A glutamate stood out on our target, a helix-turn-helix domain-containing protein from Actinomycetes: it placed a negative charge right beside a patch of leucines and isoleucines. Across that surface lay a minibinder of 68 residues. All the structures and binding effects here were model predictions, and experiments might tell a different story.

Here was the target: MSSTQGDPGRRFLTLPDVAEILATSVAQVRALVQAGELRYIQIGGRQQYRIEAVELEKYIARMYAEADAKSGSRSSPADGAR

And here was the starting binder: MSEIERLARRSPRPFRELRRAVMRARDSYELIWASLRLRRRFRRRGEISAQDALKMFAYLLAERRAAA

Here is the predicted structure of the unmutated complex.
Amino acid sequence: MSSTQGDPGRRFLTLPDVAEILATSVAQVRALVQAGELRYIQIGGRQQYRIEAVELEKYIARMYAEADAKSGSRSSPADGAR
Amino acid sequence: MSEIERLARRSPRPFRELRRAVMRARDSYELIWASLRLRRRFRRRGEISAQDALKMFAYLLAERRAAA
Repeated sequence: MSSTQGDPGRRFLTLPDVAEILATSVAQVRALVQAGELRYIQIGGRQQYRIEAVELEKYIARMYAEADAKSGSRSSPADGAR
Repeated sequence: MSEIERLARRSPRPFRELRRAVMRARDSYELIWASLRLRRRFRRRGEISAQDALKMFAYLLAERRAAA
């Protein structure tokens, strides 16, 4: 029981963990998983999603880069290349 | 002037602690969990909001990846 809550050597996160990391709801995280935005594994054959930590890291980096580009380009008259 | 600079100036200790954890992490597992434990503590202490903590973490993650 105690090893399920912590950080086992399996490198997986539950939907509530991911929701907390993304500062959003479990329902929103489930939508991301079902839309294919986060790669996952199902445990027990139904509704027990697990997300690899590396996939979550990639997702956060991707979303930040997209948001940062839009935020930083609002007053850039140059071509903004690269 | 940036939003991240404002957050870091307003909450310098949480930003410094989170940066240390992000930069020292050896893999994605350690990165995610070490940062989450810190962010949970910041929230309990009322130091920063969950959204601000996410913004700090995402910025630091991007900075770490750019330095590689």

That glutamate was E57, and the target's hydrophobic patch included L13, I21, L22, L56 and I60, with acidic D17 and E20 alongside. The binder met them with its third and fourth helices. Each mutant was made from the best design so far, which I'll call the parent sequence.

We began with I32P, in the binder's third helix, where isoleucine had rested against target L13, I21 and L56. Honestly, the I32P mutant looked like a big step backward in predicted binding. No reliable bound arrangement emerged. Proline lacks the backbone hydrogen that a helix uses for hydrogen bonding, so it probably distorted the helix while also giving up hydrophobic contact.

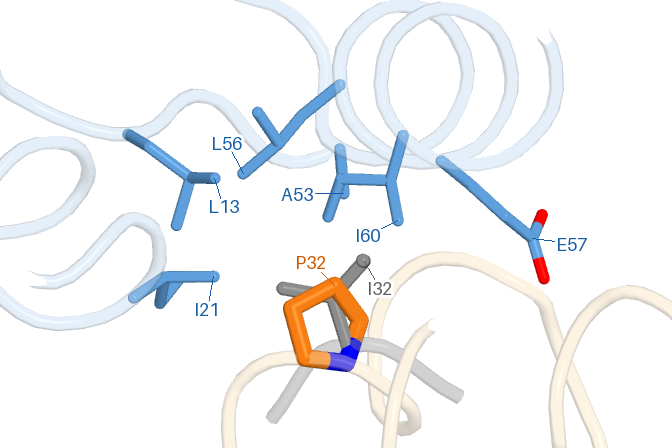
Binder substitution I32P is shown with target L13, I21 and L56, the old side chain in gray, the new one in orange and target residues in blue. Here and below, any dashes link polar atoms that lie close in one sampled model; only those that persist from model to model count as bonds in the text.

Next came Q51Y, in the fourth helix, where glutamine had hydrogen-bonded to the backbone of target A23. When Q51Y was introduced into the parent sequence, predicted binding was left essentially unchanged. Tyrosine only grazed that alanine, which suggested that the hydrogen bond had been worth little. The glutamine stayed.

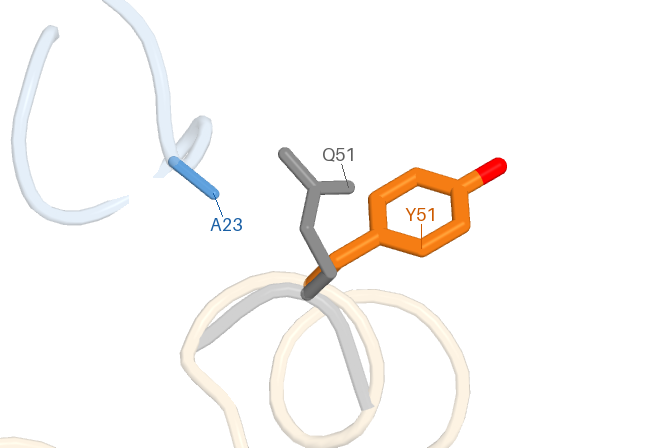
Binder substitution Q51Y is shown beside target A23.

Then I32V, R40H and L61F arrived together. On the binder, I32 had sat on the hydrophobic patch, R40 had formed salt bridges with target D17 and E20, and L61 had touched target E57, I60 and A61. Against the target, this variant was predicted to perform far worse than the parent sequence. It could not be placed with confidence. A smaller hydrophobe, a lost charge or a bulky ring could each have been responsible.

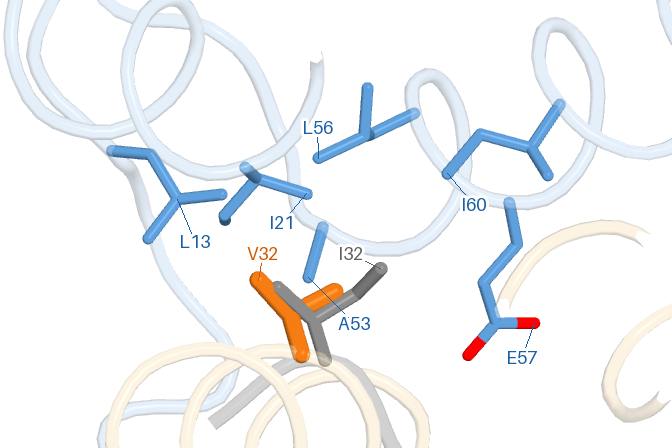
Binder substitution I32V is shown among target L13, I21 and L56.

Now consider L31R, in the third helix, where leucine had leaned against target E57. Honestly, the L31R mutant looked like an improvement in the predictions. Arginine kept that contact and added a salt bridge to the glutamate, probably a better match because its long stem can pack while its tip pairs with the acid. Elsewhere, binder R65 lost its own bridge to target E57, and some packing was redistributed, with binder A58 reaching target I60. L31R was carried forward.

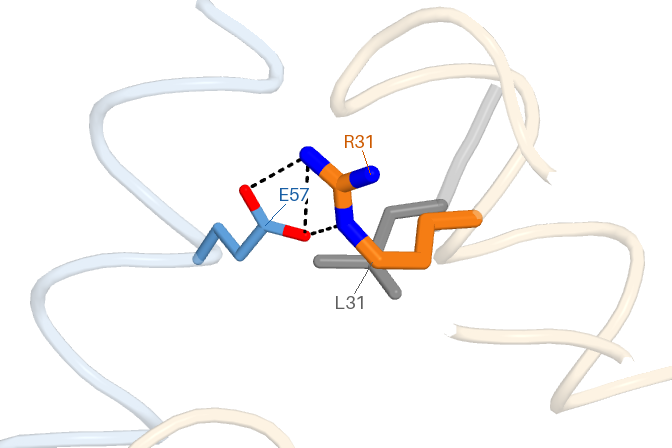
Binder substitution L31R is shown beside target E57.

On that background came I32D, W33R and A58L. The isoleucine had touched target I21, A53, L56 and E57, the tryptophan target L13 and D17, and the alanine target I60 and Y64. When these entered the parent sequence, modelled binding was greatly weakened, and no dependable complex appeared. Burying charges against a hydrophobic patch is costly, which seemed the likeliest explanation, although the larger leucine might also have contributed.

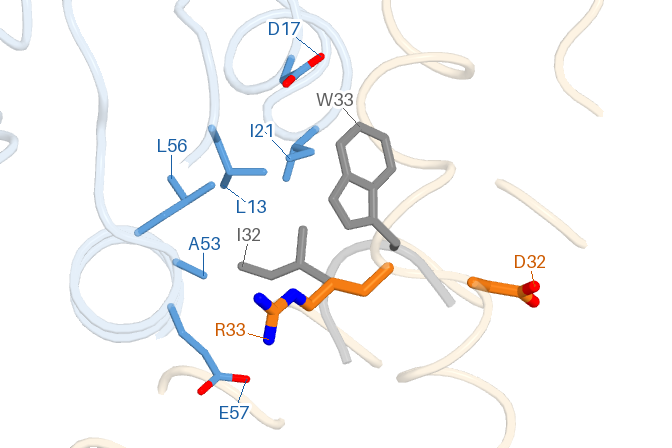
Binder substitutions I32D and W33R are overlaid on the parent's pose, near target L13, D17, I21 and L56.

Another mutant combined Y29F, Y59E and R65Y. Binder Y29 had contacted target R11, L13 and A53, while in the fourth helix Y59 had lain against target Y64 and R65 had just brushed target K58 and A61. This variant performed far worse than the parent sequence in the predictions. With no trustworthy placement, there were no new contacts to explain the loss or to single out one substitution.

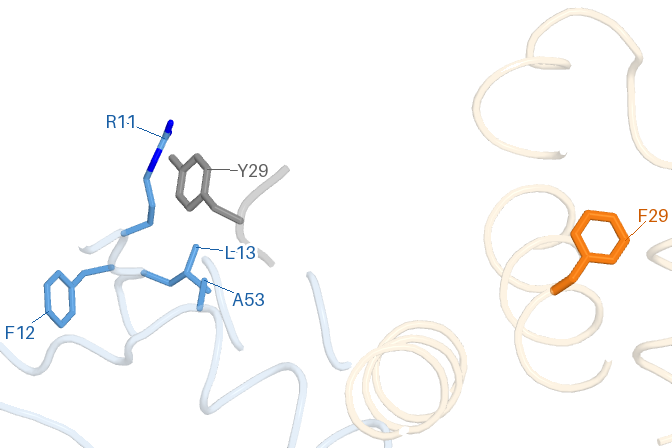
Binder substitution Y29F is overlaid on the parent's pose, near target R11, F12, L13 and A53.

R65Y also appeared with S28R and Y29M. Binder S28 had nestled against target A53, V54 and E57, hydrogen-bonding to the glutamate, and the other two positions had the contacts I just described. Frankly, this mutant looked like a major setback for predicted binding. Its position on the target was uncertain. Arginine may have been too large for the serine's place, but the other substitutions could not be excluded.

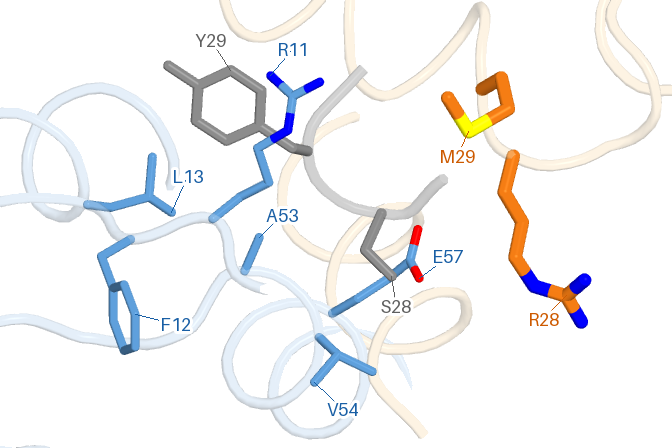
Binder substitutions S28R and Y29M are overlaid on the parent's pose, near target R11, L13, A53, V54 and E57.

What about S28N alone, replacing that same hydrogen-bonding serine? When it was introduced into the parent sequence, computed binding was sharply weakened. Yet asparagine still touched target A53, V54 and E57 and kept the hydrogen bond, so the contacts did not explain the result. Perhaps this position had room only for a small side chain.

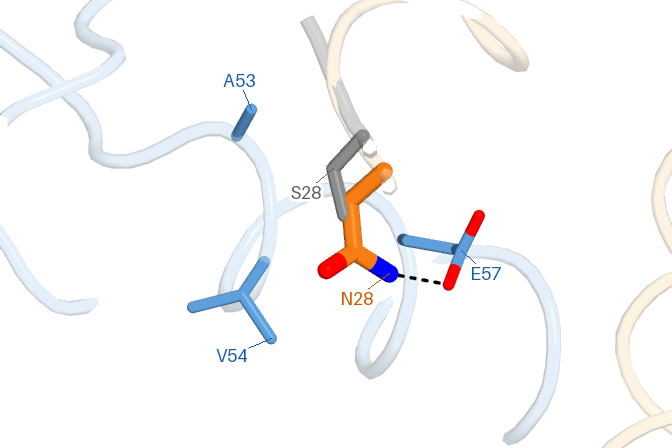
Binder substitution S28N is shown with target A53, V54 and E57.

Then came R40A, Q51L and L54F. In this parent, the arginine had paired with target E20, the glutamine had skimmed target A23, and the leucine had touched target L22 and M63. Against the target, the variant was predicted to fare much worse than the parent sequence, and it found no convincing way to dock. Alanine cannot make a salt bridge, which offered one plausible cause.

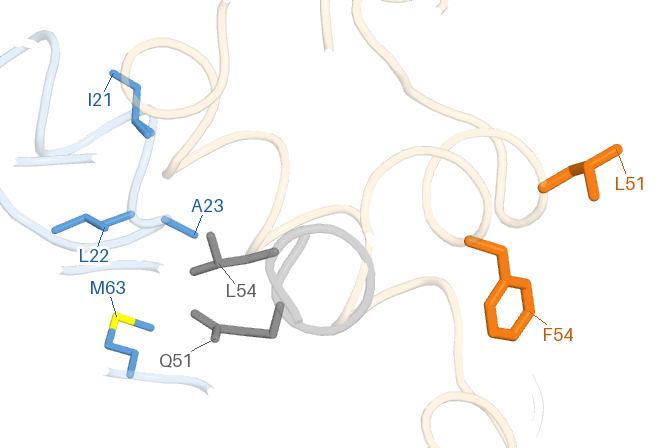
Binder substitutions L54F and Q51L are overlaid on the parent's pose, near target I21, L22, A23 and M63.

L54F was then tried by itself, replacing the fourth-helix leucine beside target L22 and M63. Honestly, the L54F mutant looked like a wash in predicted binding, and the parent was retained. The ring reached target I21 and I60 as well, but binder F57 and A58 lost contact with target I60, so gains and losses may have cancelled. That pointed to R40A, Q51L or the combination as the previous mutant's problem.

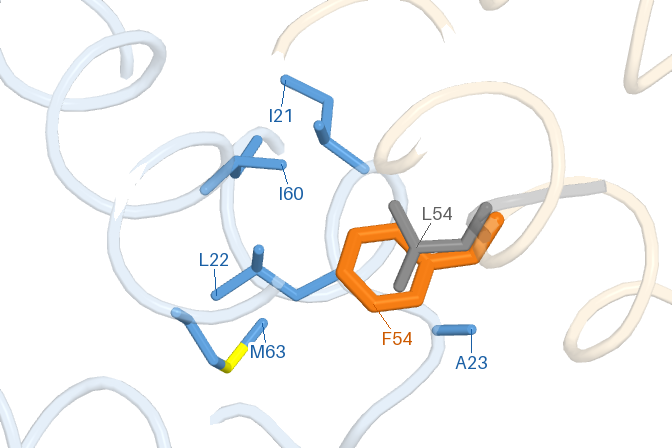
Binder substitution L54F is shown among target I21, L22, I60 and M63.

The next mutant joined L54F with Y29D and R39M. The leucine had met target L22 and M63, the tyrosine had covered target R11, L13 and A53, and the arginine had hydrogen-bonded to the backbone of target I21. When these were introduced into the parent sequence, predicted binding was improved, and all three were carried forward.

Binder D29 only grazed target R11 and A53, M39 lay against target I21, and F54 met target L22 and I60. Elsewhere, binder I32 regained target L13, R40 regained its bridge to target D17, and F57 reached target I21, although a few other contacts fell away. The helices may have settled more snugly onto the patch. Since L54F alone had been neutral, the gain presumably needed at least one of its companions.

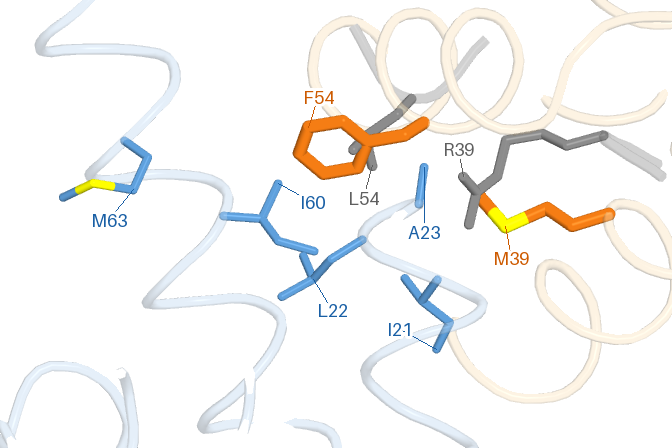
Binder substitutions L54F and R39M are shown with target I21, L22 and I60.

From there we had E3F, L36M and Y59E. Binder E3, in the first helix, had made no steady contact, while L36 had touched target D17 and I21, and Y59 target Y64. Against the target, this variant performed worse than the parent sequence in the predictions. Methionine kept the leucine's partners, and glutamate still touched target Y64, even adding a hydrogen bond. The contacts gave no clear explanation, though trading an aromatic ring for a charge may have carried a cost.

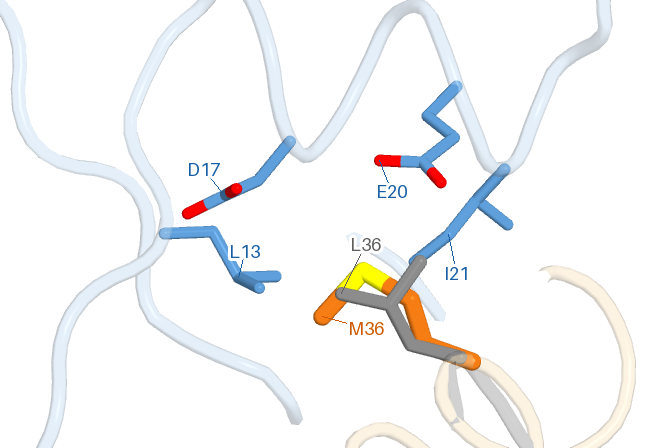
Binder substitution L36M is shown with target L13, D17, E20 and I21.

S28A took us back to the serine that had hydrogen-bonded to target E57. In truth, the S28A mutant looked like a draw in modelled binding, so serine stayed. Alanine lost the hydrogen bond but still fitted against target A53, V54 and E57. Recall that asparagine had kept the bond and fared badly: small size apparently mattered more here than hydrogen bonding.

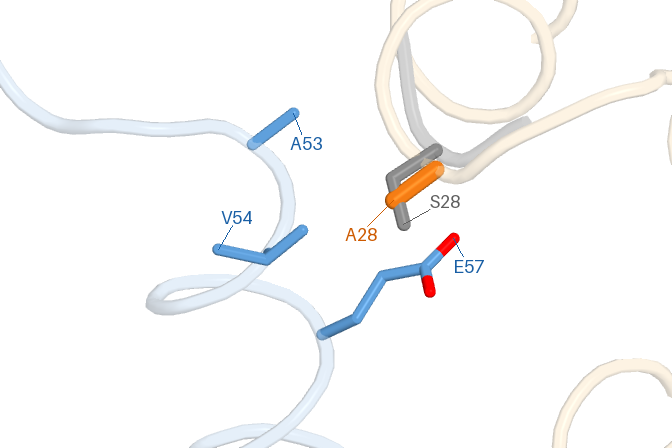
Binder substitution S28A is shown with target A53, V54 and E57.

That same serine substitution then came with A50P and A62M, in the fourth helix, where A50 had brushed target A23 and A62 had touched target Y64. With all three in the parent sequence, predicted binding was essentially unchanged, and none was kept. Binder A28 touched target A53 and V54, P50 remained marginal, and M62 added contact with target A61. Proline was probably tolerated because it sat near the start of its helix, where it disturbs less.

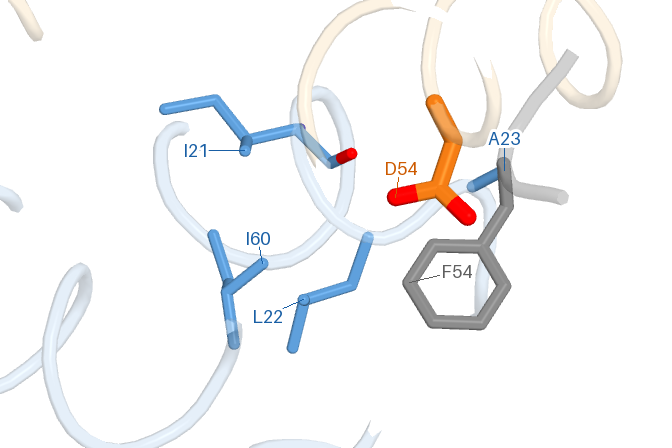
Binder substitution F54D is shown with target I21, L22, A23 and I60.

That brings me to a mutant that actually preceded this triple, F54D, made from the same parent, whose phenylalanine had rested on target L22 and I60. Against the target, the F54D variant was predicted to perform far worse than the parent sequence. Aspartate touched target L22 and A23, lost target I60, and the binder shifted. A short, charged side chain presumably could not cover the surface that leucine or phenylalanine had. The parent therefore passed unchanged to the mutant with S28A, A50P and A62M.

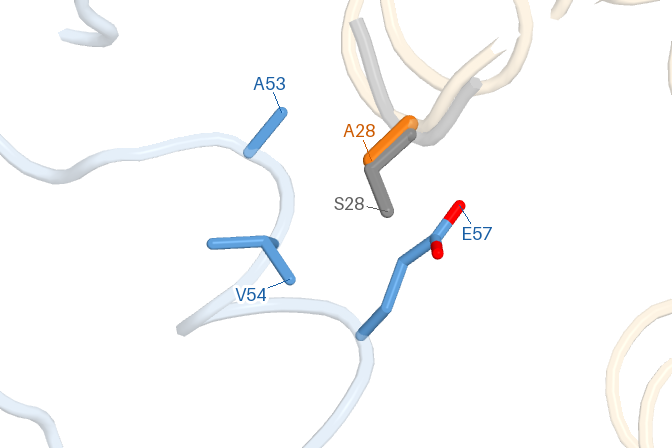
Binder substitution S28A, from the triple mutant, is shown with target A53, V54 and E57.

Next were W33E, L36Q and L61R. The tryptophan had contacted target R11 and L13, the third-helix leucine target D17 and I21, and the fourth-helix leucine target E57 and I60. Honestly, this mutant looked like a long step backward in the predictions, with no credible bound arrangement. Making all three positions polar probably stripped hydrophobic packing from both helices, though their separate effects remained unknown.

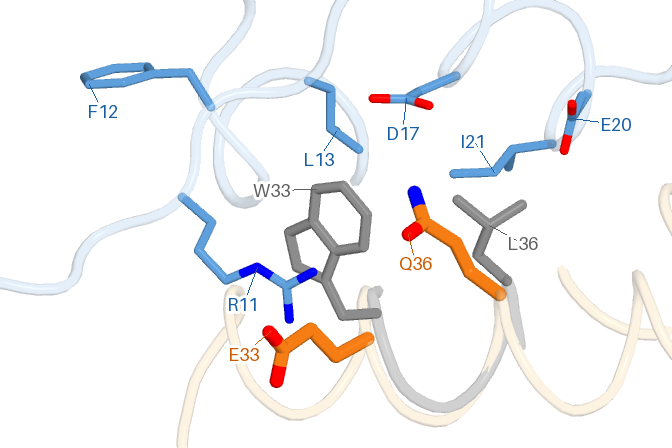
Binder substitutions L36Q and W33E are overlaid on the parent's pose, near target R11, L13, D17 and I21.

E3K reversed the charge of the first-helix glutamate, which had no lasting partner on the target. When it was introduced into the parent sequence, computed binding stayed about the same, and it was not kept. Lysine found no steady partner either, as we might expect outside the interface.

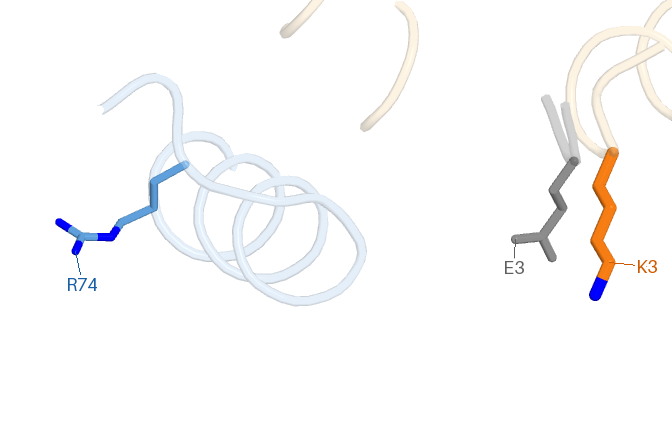
Binder substitution E3K is shown with target R74.

Then came D29W, F54Y and L61H. The aspartate had skimmed target R11 and A53, the phenylalanine had touched target L22 and I60, and the leucine target E57 and I60. Against the target, this variant was predicted to do far worse than the parent sequence. Tryptophan spread across target R10, R11, F12, L13 and A53, hydrogen-bonding to the backbone of R10, and histidine hydrogen-bonded to target E57. But binder positions 54 and 61 both lost target I60, and binder I32 lost target I21. New contacts at the edge apparently could not repay those losses at the centre.

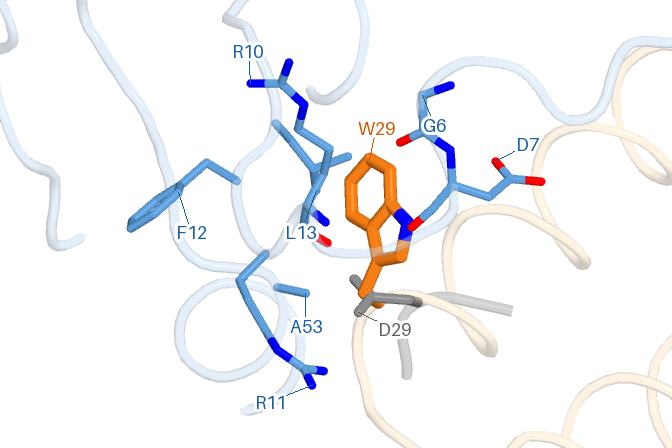
Binder substitution D29W is shown with target R10, R11, F12, L13 and A53.

So the best design carried Y29D, L31R, R39M and L54F. It was predicted to bind far better than the starting binder, with a confidently modelled interface.

Its sequence was: MSEIERLARRSPRPFRELRRAVMRARDSDERIWASLRLMRRFRRRGEISAQDAFKMFAYLLAERRAAA

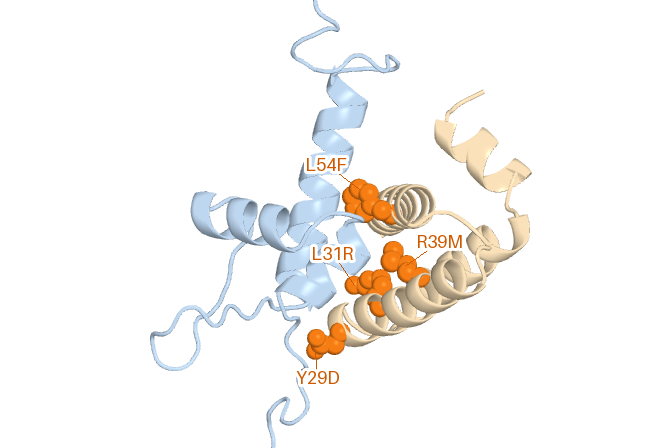
The whole final complex is shown with the target in pale blue, the binder in pale orange and the side chains that differ from the start as orange spheres.

What, then, did this target want from a binder? The predictions favored a hydrophobic face, with binder I32, W33, L36 and M39 over target L13, I21 and L56, and binder F54, F57 and L61 around target L22 and I60. Leucine also served at binder position 54, and binder Y59 and A62 flanked target Y64. Around that face, they favored arginines opposite the acids: binder R31 at target E57, the one gain traced to a single substitution, and, less certainly, binder R40 at target D17 and E20. At binder position 28 they favored something small, serine or alanine.

They disfavored proline at binder position 32, a larger side chain at 28 and aspartate at 54. Judging from the combined mutants, they also disfavored charges within the hydrophobic face, and extra contacts at the edge that came at the expense of packing on target I21 and I60.